How do you grip a helical surface made largely of polar and charged side chains? That was the problem posed by this site on a DUF1573 domain-containing protein from Bacillota. Polar groups are comfortable in water, so a binder that covers them has to make up for the hydration they lose.

Target sequence: MTLEDFQRQVSELLLRHRSLLDVLSKHGQSSASVNRAVTKAVTECGCIELHARKQDFRSELDIEELKLKLDHHISGTLCENCRDVLKAELGKQMFYMGALANLLDIKLDDVLEEESKKCATLGIFNMT

Starting minibinder, 64 residues: SEKEEAEAIQSFLDNQVDQEEGRVNSDKENVEAGYMDPDTLEDAEKSAQESKDFADSFFKKYLQ

Structure prediction before any mutation:
């Protein structure tokens, strides 16, 4: 399934009675739901653990060294149940991102292509 | 430490609750003005309540 196909599917499911303010509110709500799914995997299930440690952000480190230090802040792997829940919540977030893009005539393929160019040109930490 | 990790998680959860309550207040105004579907507000209220219930439950389990 392409992003174009996904956006068309979102357009067919989200009919004409949804305003921009509705979509913005639902998008915010979906972000909250994703965050809750992650924190519940840590706190209610325990399949992943967070380790609050000081991170070394020295400017001379490259991305591979930073990835190694970040890996020490998360241990374990999502169990099947937590993975399924998080995938469902991420799907809702993507749905409303697609709804917003459709409402404003933005192609998500263009968004990804432009962001990918920034990654290739400007490096990992230059995007906000 | 486990306590420092729990405090960091609690701070994140409390901030999430604040953001969601702010959205509820904004959605109430937009529904009253006729700009927003009341179902959208209802969903925002449920989401804020879930976040509040989770933050309260986490506090009782890990920081009380």
């Amino acid at each position: 399934m392409t992003l174009e196909d996904f956006q068309r599917q979102v357009s067919e499911l989200l009919l004409r009675h949804r305003s921009l303010l509705d979509v913005l509110s639902k998008h915010g709500q979906s972000s909250a739901s994703v965050n809750r799914a992650v924190t519940k995997a840590v706190t209610e299930c325990g399949c992943i653990e967070l380790h609050a440690r000081k991170q070394d952000f020295r400017s001379e480190l490259d991305i591979e060294e930073l990835k190694l230090k970040l890996d020490h802040h998360i241990s374990g792997t999502l169990c099947e149940n937590c993975r399924d829940v998080l995938k469902a919540e991420l799907g809702k977030q993507m749905f409303y991102m697609g709804a917003l893009a459709n409402l404003l005539d933005i192609k998500l393929d263009d968004v990804l292509e432009e962001e990918s160019k920034k990654c290739a040109t400007l490096g990992i930490f230059n995007m906000t | 430490s486990e306590k420092e990790e729990a405090e960091a998680i609690q701070s994140f959860l409390d901030n999430q609750v604040d953001q969601e309550e702010g959205r509820v207040n904004s959605d109430k105004e937009n529904v009253e003005a006729g700009y927003m579907d009341p179902d959208t507000l209802e969903d925002a209220e449920k989401s804020a309540q879930e976040s509040k219930d989770f933050a309260d439950s986490f506090f009782k389990k890990y920081l009380q």

All structures and binding effects described here came from computational prediction, not from laboratory measurement.

The binder laid two helices and their connecting loop against the target. Each variant carried one mutation made on the current lead, meaning the best design up to that point, which at first was the starting sequence.

## Variant 1: Glu20 to Met

Compared with the current lead, Glu20 to Met was predicted to bind far worse. Glu20, in the binder's first helix, had rested against target Ala32 and formed a salt bridge with target Arg36. Methionine has similar reach but no charge, so it probably left the arginine short of a partner. The variant could not be placed reliably on the target.

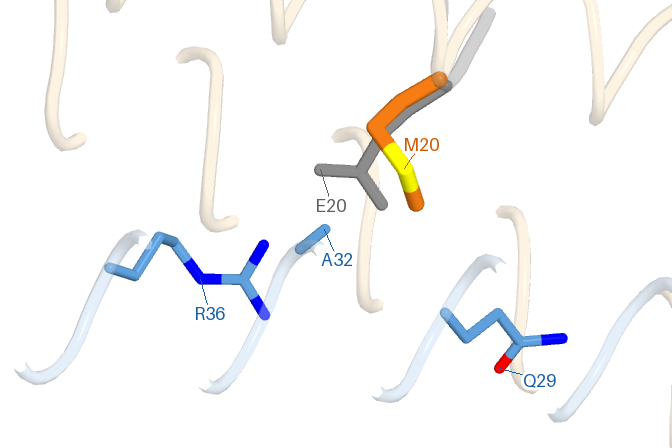
Binder Glu20 to Met beside target Gln29, Ala32 and Arg36, with the old side chain gray, the new one orange and target residues blue. These views use one predicted model apiece and draw its polar contacts as dashes; the text counts only contacts that most of the models share.

## Variant 2: Thr40 to His

Predicted binding deteriorated sharply after Thr40 to His. Early in the binder's second helix, Thr40 had nestled against target Asp22 and hydrogen-bonded to it, while its backbone bonded to target Gln29. No dependable complex emerged with histidine, whose ring may have been too bulky to replace a small hydroxyl-bearing side chain.

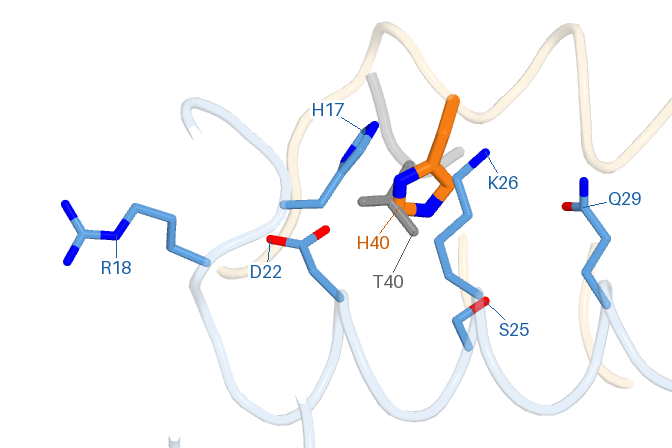
Binder Thr40 to His among target residues including Asp22, Lys26 and Gln29.

## Variant 3: Glu5 to Tyr

Glu5 to Tyr appeared detrimental to modelled binding. Near the start of the binder's first helix, Glu5 had touched target Ala52 and hydrogen-bonded to its backbone. Tyrosine lay against target Ala52 and His73 but lost that bond. Among other shifts, binder Phe12 and Leu13 came off target Thr39. The new ring contact apparently did not repay those losses.

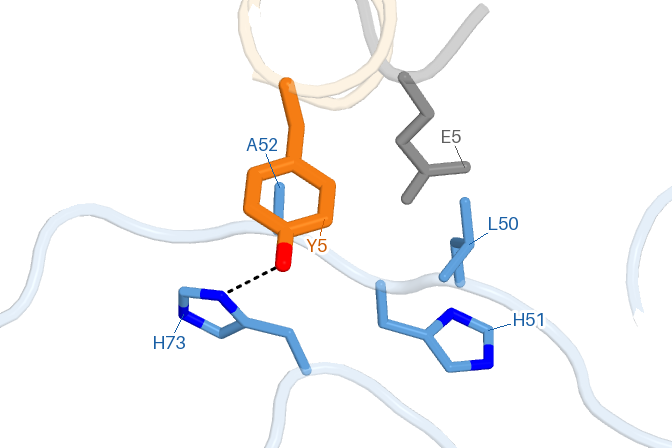
Binder Glu5 to Tyr with target Leu50, His51, Ala52 and His73.

## Variant 4: Ala44 to Thr

Against the current lead, Ala44 to Thr came out worse in the prediction. The alanine, in the binder's second helix, had simply leaned on target Gln29. Threonine hydrogen-bonded to target Ser25 and Gln29, and binder Asp37 and Asp39 gained salt bridges to target Arg16, although binder Arg23 lost its contact with target Gln29. These changes, mostly gains, did not explain the decline.

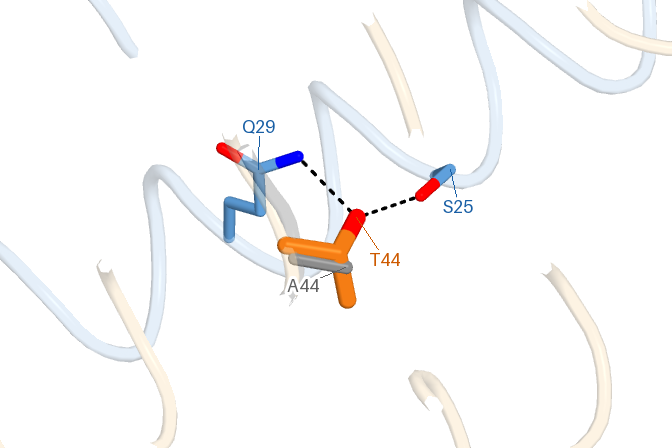
Binder Ala44 to Thr next to target Ser25 and Gln29.

## Variant 5: Glu20 to Lys

Computed binding fell steeply after Glu20 to Lys. The mutation put a positive charge where the binder's carboxylate had paired with target Arg36. Repulsion was a plausible contributor, though there was no trustworthy arrangement to inspect, and neutral methionine had already fared very badly here.

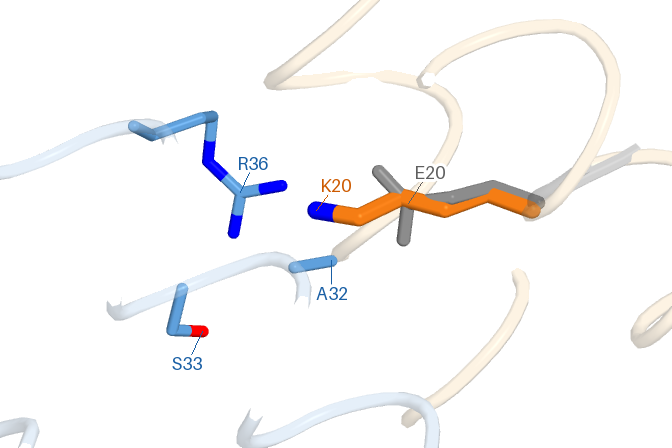
Binder Glu20 to Lys, superimposed on the earlier design's pose, with target Ala32, Ser33 and Arg36.

## Variant 6: Asp27 to Ile

Asp27 to Ile appeared highly damaging to predicted binding. Asp27, in the binder's first helix, had hydrogen-bonded to target Ser25. Isoleucine offers a hydroxyl nothing but branched hydrocarbon, which may be why the binder's position on the target became uncertain.

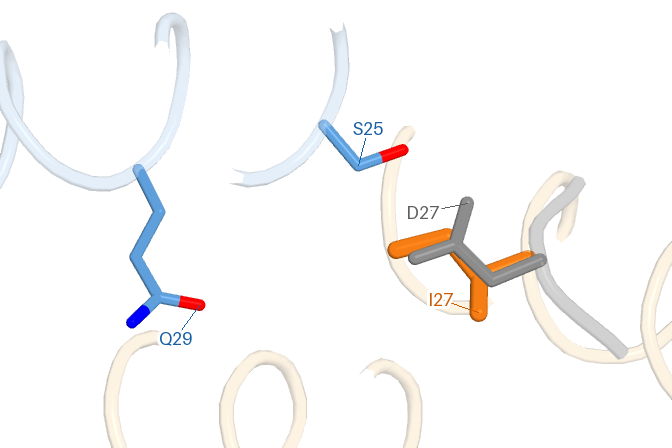
Binder Asp27 to Ile near target Ser25 and Gln29.

## Variant 7: Asp27 to Ser

Relative to the current lead, Asp27 to Ser was predicted to bind worse. The new serine only grazed target Ser25, and the hydrogen bond was gone. Elsewhere, binder Met36 lost contact with target Asp22, while binder Glu50 and Tyr62 gained some packing. Serine was less costly than isoleucine, suggesting that a small polar group was easier to accommodate but lacked aspartate's reach.

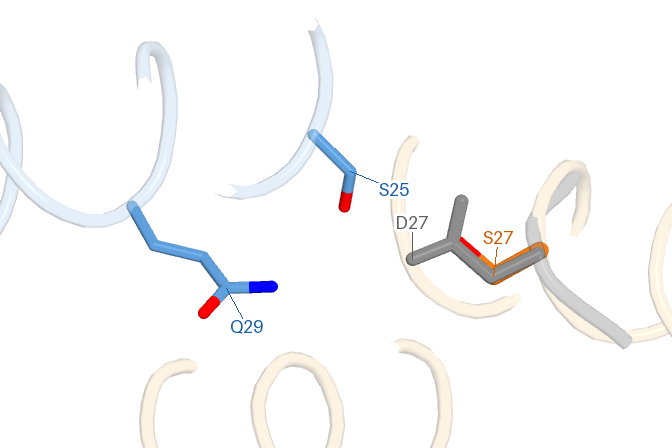
Binder Asp27 to Ser near target Ser25 and Gln29.

## Variant 8: Asp27 to Pro

Modelled binding deteriorated severely after Asp27 to Pro, and no reliable bound structure remained. Proline could not supply the hydrogen bond to target Ser25. Lacking a backbone amide hydrogen, it may also have distorted the binder's first helix.

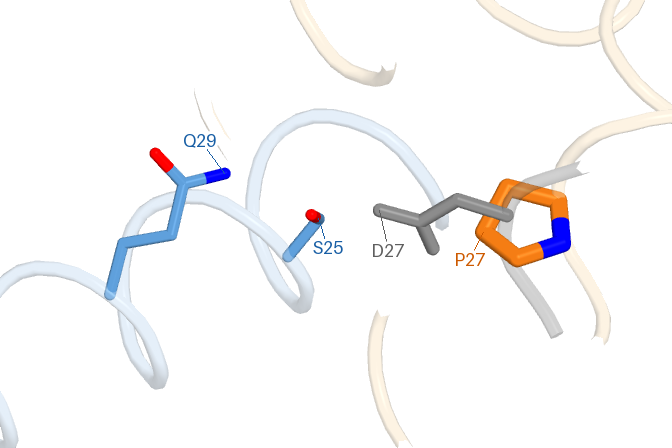
Binder Asp27 to Pro near target Ser25 and Gln29.

## Variant 9: Met36 to His

Met36 to His looked strongly detrimental to computed binding. From the binder's loop, Met36 had lain across target Leu21 and Asp22. A rigid, more polar ring probably could not mould itself to the leucine as methionine did, but the variant's placement was too uncertain to confirm this.

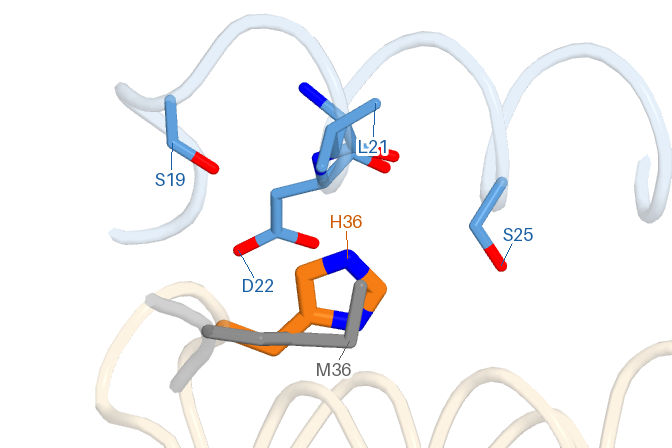
Binder Met36 to His with target Ser19, Leu21, Asp22 and Ser25.

## Variant 10: Thr40 to Leu

Set against the current lead, Thr40 to Leu was predicted to be far worse and gave no convincing complex. Leucine removed the hydroxyl that had bonded to target Asp22 and added bulk. Together with the histidine result, this suggested a need for a compact hydrogen-bond donor, although neither mutation separated size from chemistry.

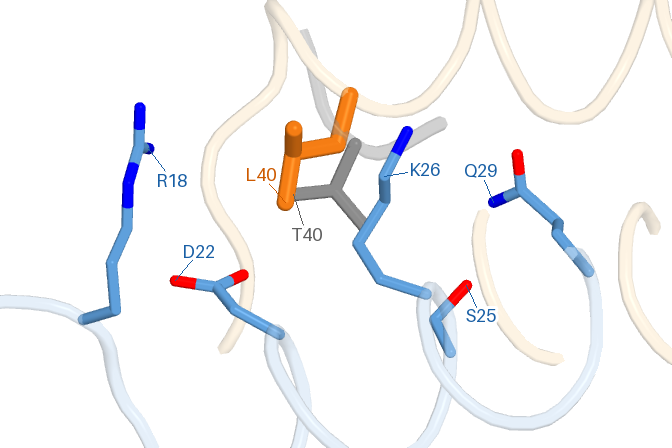
Binder Thr40 to Leu among target residues including Asp22, Lys26 and Gln29.

## Variant 11: Glu20 to Gln

Predicted binding weakened after Glu20 to Gln. Glutamine kept the contact with target Ala32 and still reached target Arg36, but through a hydrogen bond in place of the salt bridge. Binder Arg23 also slipped off target Gln29. Glutamate thus beat glutamine, which cost less than methionine or lysine, implying that accepting a hydrogen bond helped and a negative charge helped further.

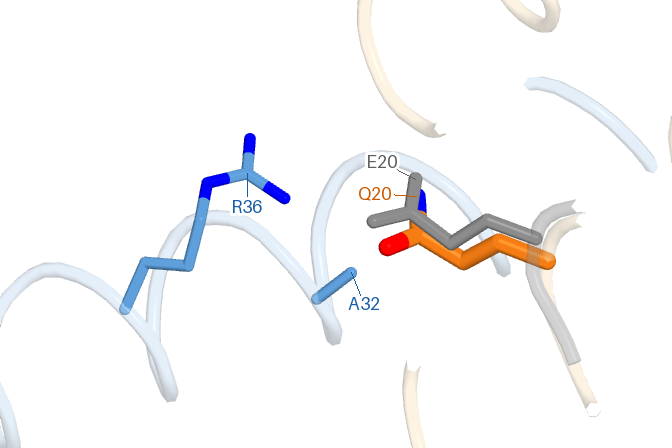
Binder Glu20 to Gln beside target Ala32 and Arg36.

## Variant 12: Tyr35 to Val

Tyr35 to Val appeared inconsequential for modelled binding and was not kept. This binder loop position hydrogen-bonded to target Ser19 through its backbone both before and after, which probably explained its tolerance of a different side chain. Valine also touched target Leu21, without evident benefit.

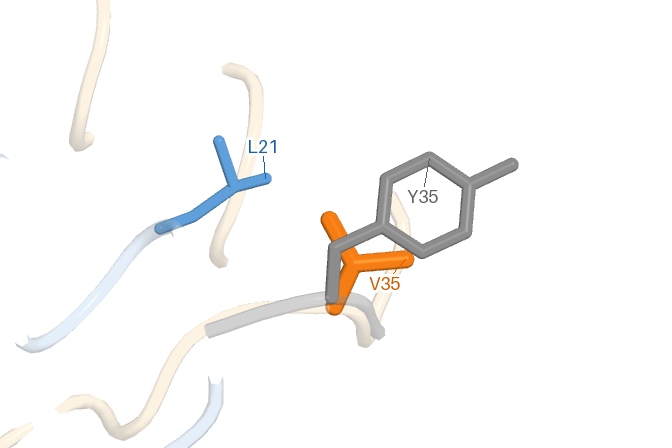
Binder Tyr35 to Val beside target Leu21.

## Variant 13: Asn30 to His

Asn30 to His was predicted to be roughly equivalent to the current lead. Late in the binder's first helix, asparagine had hardly reached target Leu21, whereas histidine settled against it. The fuller contact brought no clear advantage, so the starting design remained the current lead.

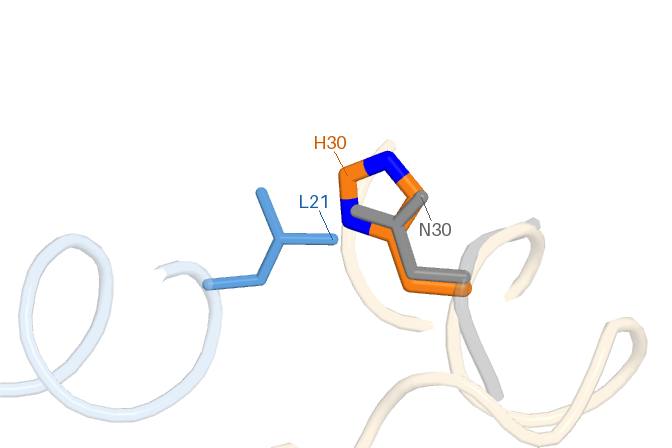
Binder Asn30 to His beside target Leu21.

## Variant 14: Phe58 to His

Predicted binding improved after Phe58 to His, and this variant became the current lead. Both rings rested on target Thr43 from the binder's second helix. Meanwhile, binder Phe54 gained contact with target Arg36, and binder Phe12 lost contact with target Thr39. A smaller, more polar ring may have suited the threonine or let neighbouring residues settle differently, but the contacts did not establish a cause.

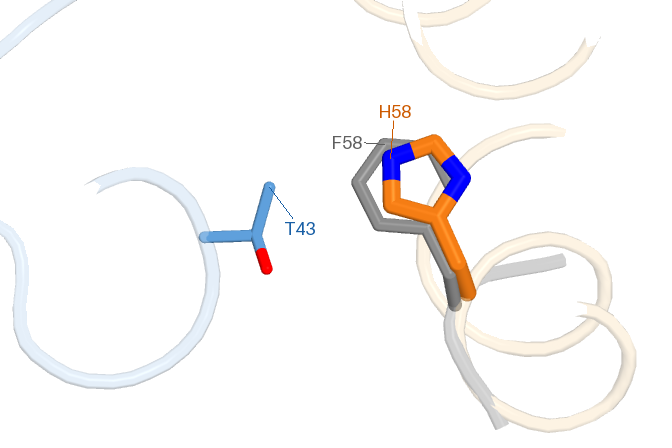
Binder Phe58 to His beside target Thr43.

## Variant 15: Glu5 to Gln

Glu5 to Gln seemed to make little difference to computed binding and was not carried forward. In the current lead, now containing His58, binder Glu5 touched target His51 and Ala52 and hydrogen-bonded to the latter's backbone. Glutamine kept that bond and the histidine contact, suggesting that the negative charge was dispensable here.

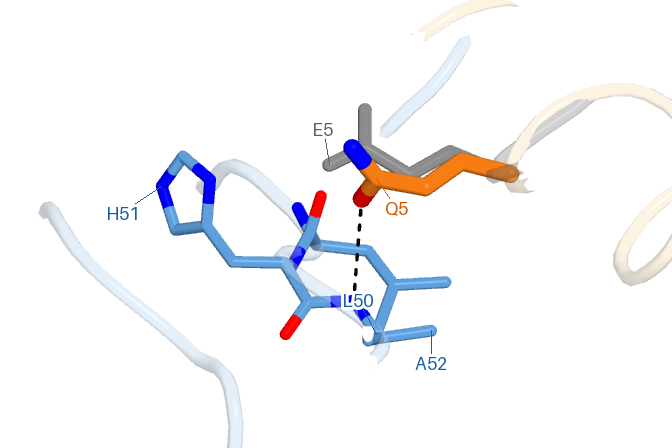
Binder Glu5 to Gln with target Leu50, His51 and Ala52.

## Variant 16: Glu5 to Asn

Compared with the current lead, Glu5 to Asn was predicted to bind better, and it was kept alongside binder His58. Asparagine gave up the packing against target His51 and Ala52 but hydrogen-bonded to the backbone of target Leu50 as well as Ala52. An amide can both donate and accept hydrogen bonds. Since glutamine had offered the same group without a gain, the shorter side chain probably positioned it better.

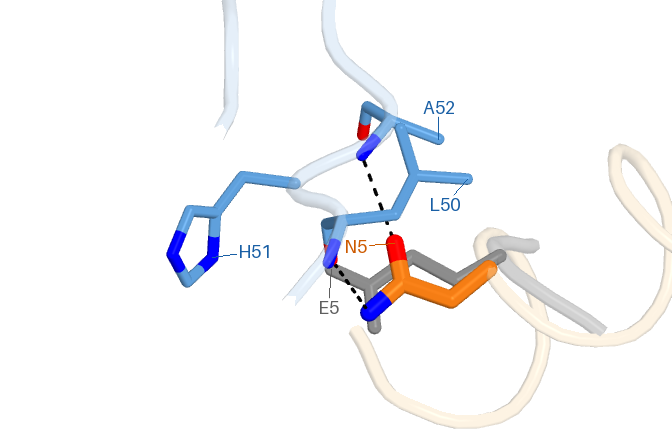
Binder Glu5 to Asn with target Leu50, His51 and Ala52.

## The resulting design and what the site favored

The best design overall combined Phe58 to His with Glu5 to Asn. It was predicted to bind far better than the start, with a confidently modelled interface.

Final sequence: SEKENAEAIQSFLDNQVDQEEGRVNSDKENVEAGYMDPDTLEDAEKSAQESKDFADSHFKKYLQ

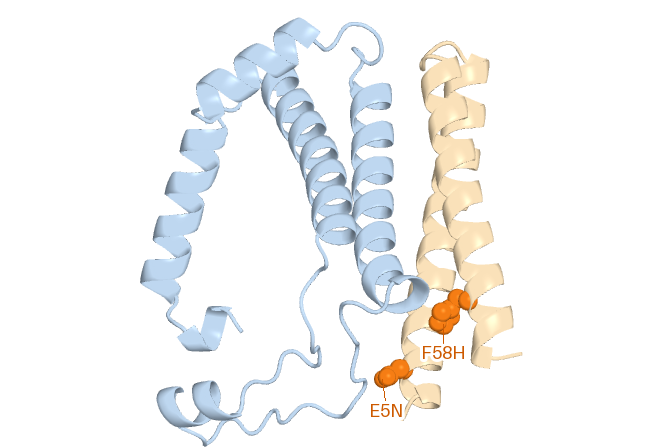
The whole final complex, with the target pale blue, the binder pale orange and the side chains changed from the start, Asn5 and His58, as orange spheres.

The predictions favored polar side chains matched to their partners in both length and chemistry. On the binder, that meant a glutamate at position 20 for target Arg36, an aspartate at 27 for target Ser25, and a compact threonine at 40 for target Asp22. They also favored a short amide at binder position 5 for the backbone of target Leu50 and Ala52, and histidine over phenylalanine at 58 against target Thr43.

For packing, flexible binder Met36 was preferred to histidine at target Leu21, and small binder Ala44 to threonine at target Gln29. Binder Ile9, Phe12, Leu13 and Phe54 covered the region around target Thr39 and Thr43, though their importance went untested. Binder positions 30 and 35 each tolerated the one replacement tried.

The predictions argued against removing or reversing the charge facing target Arg36, replacing the binder's hydrogen-bonding side chains with hydrophobic ones, enlarging binder position 40, or putting proline at binder position 27. Extra contacts alone did not reliably improve predicted binding.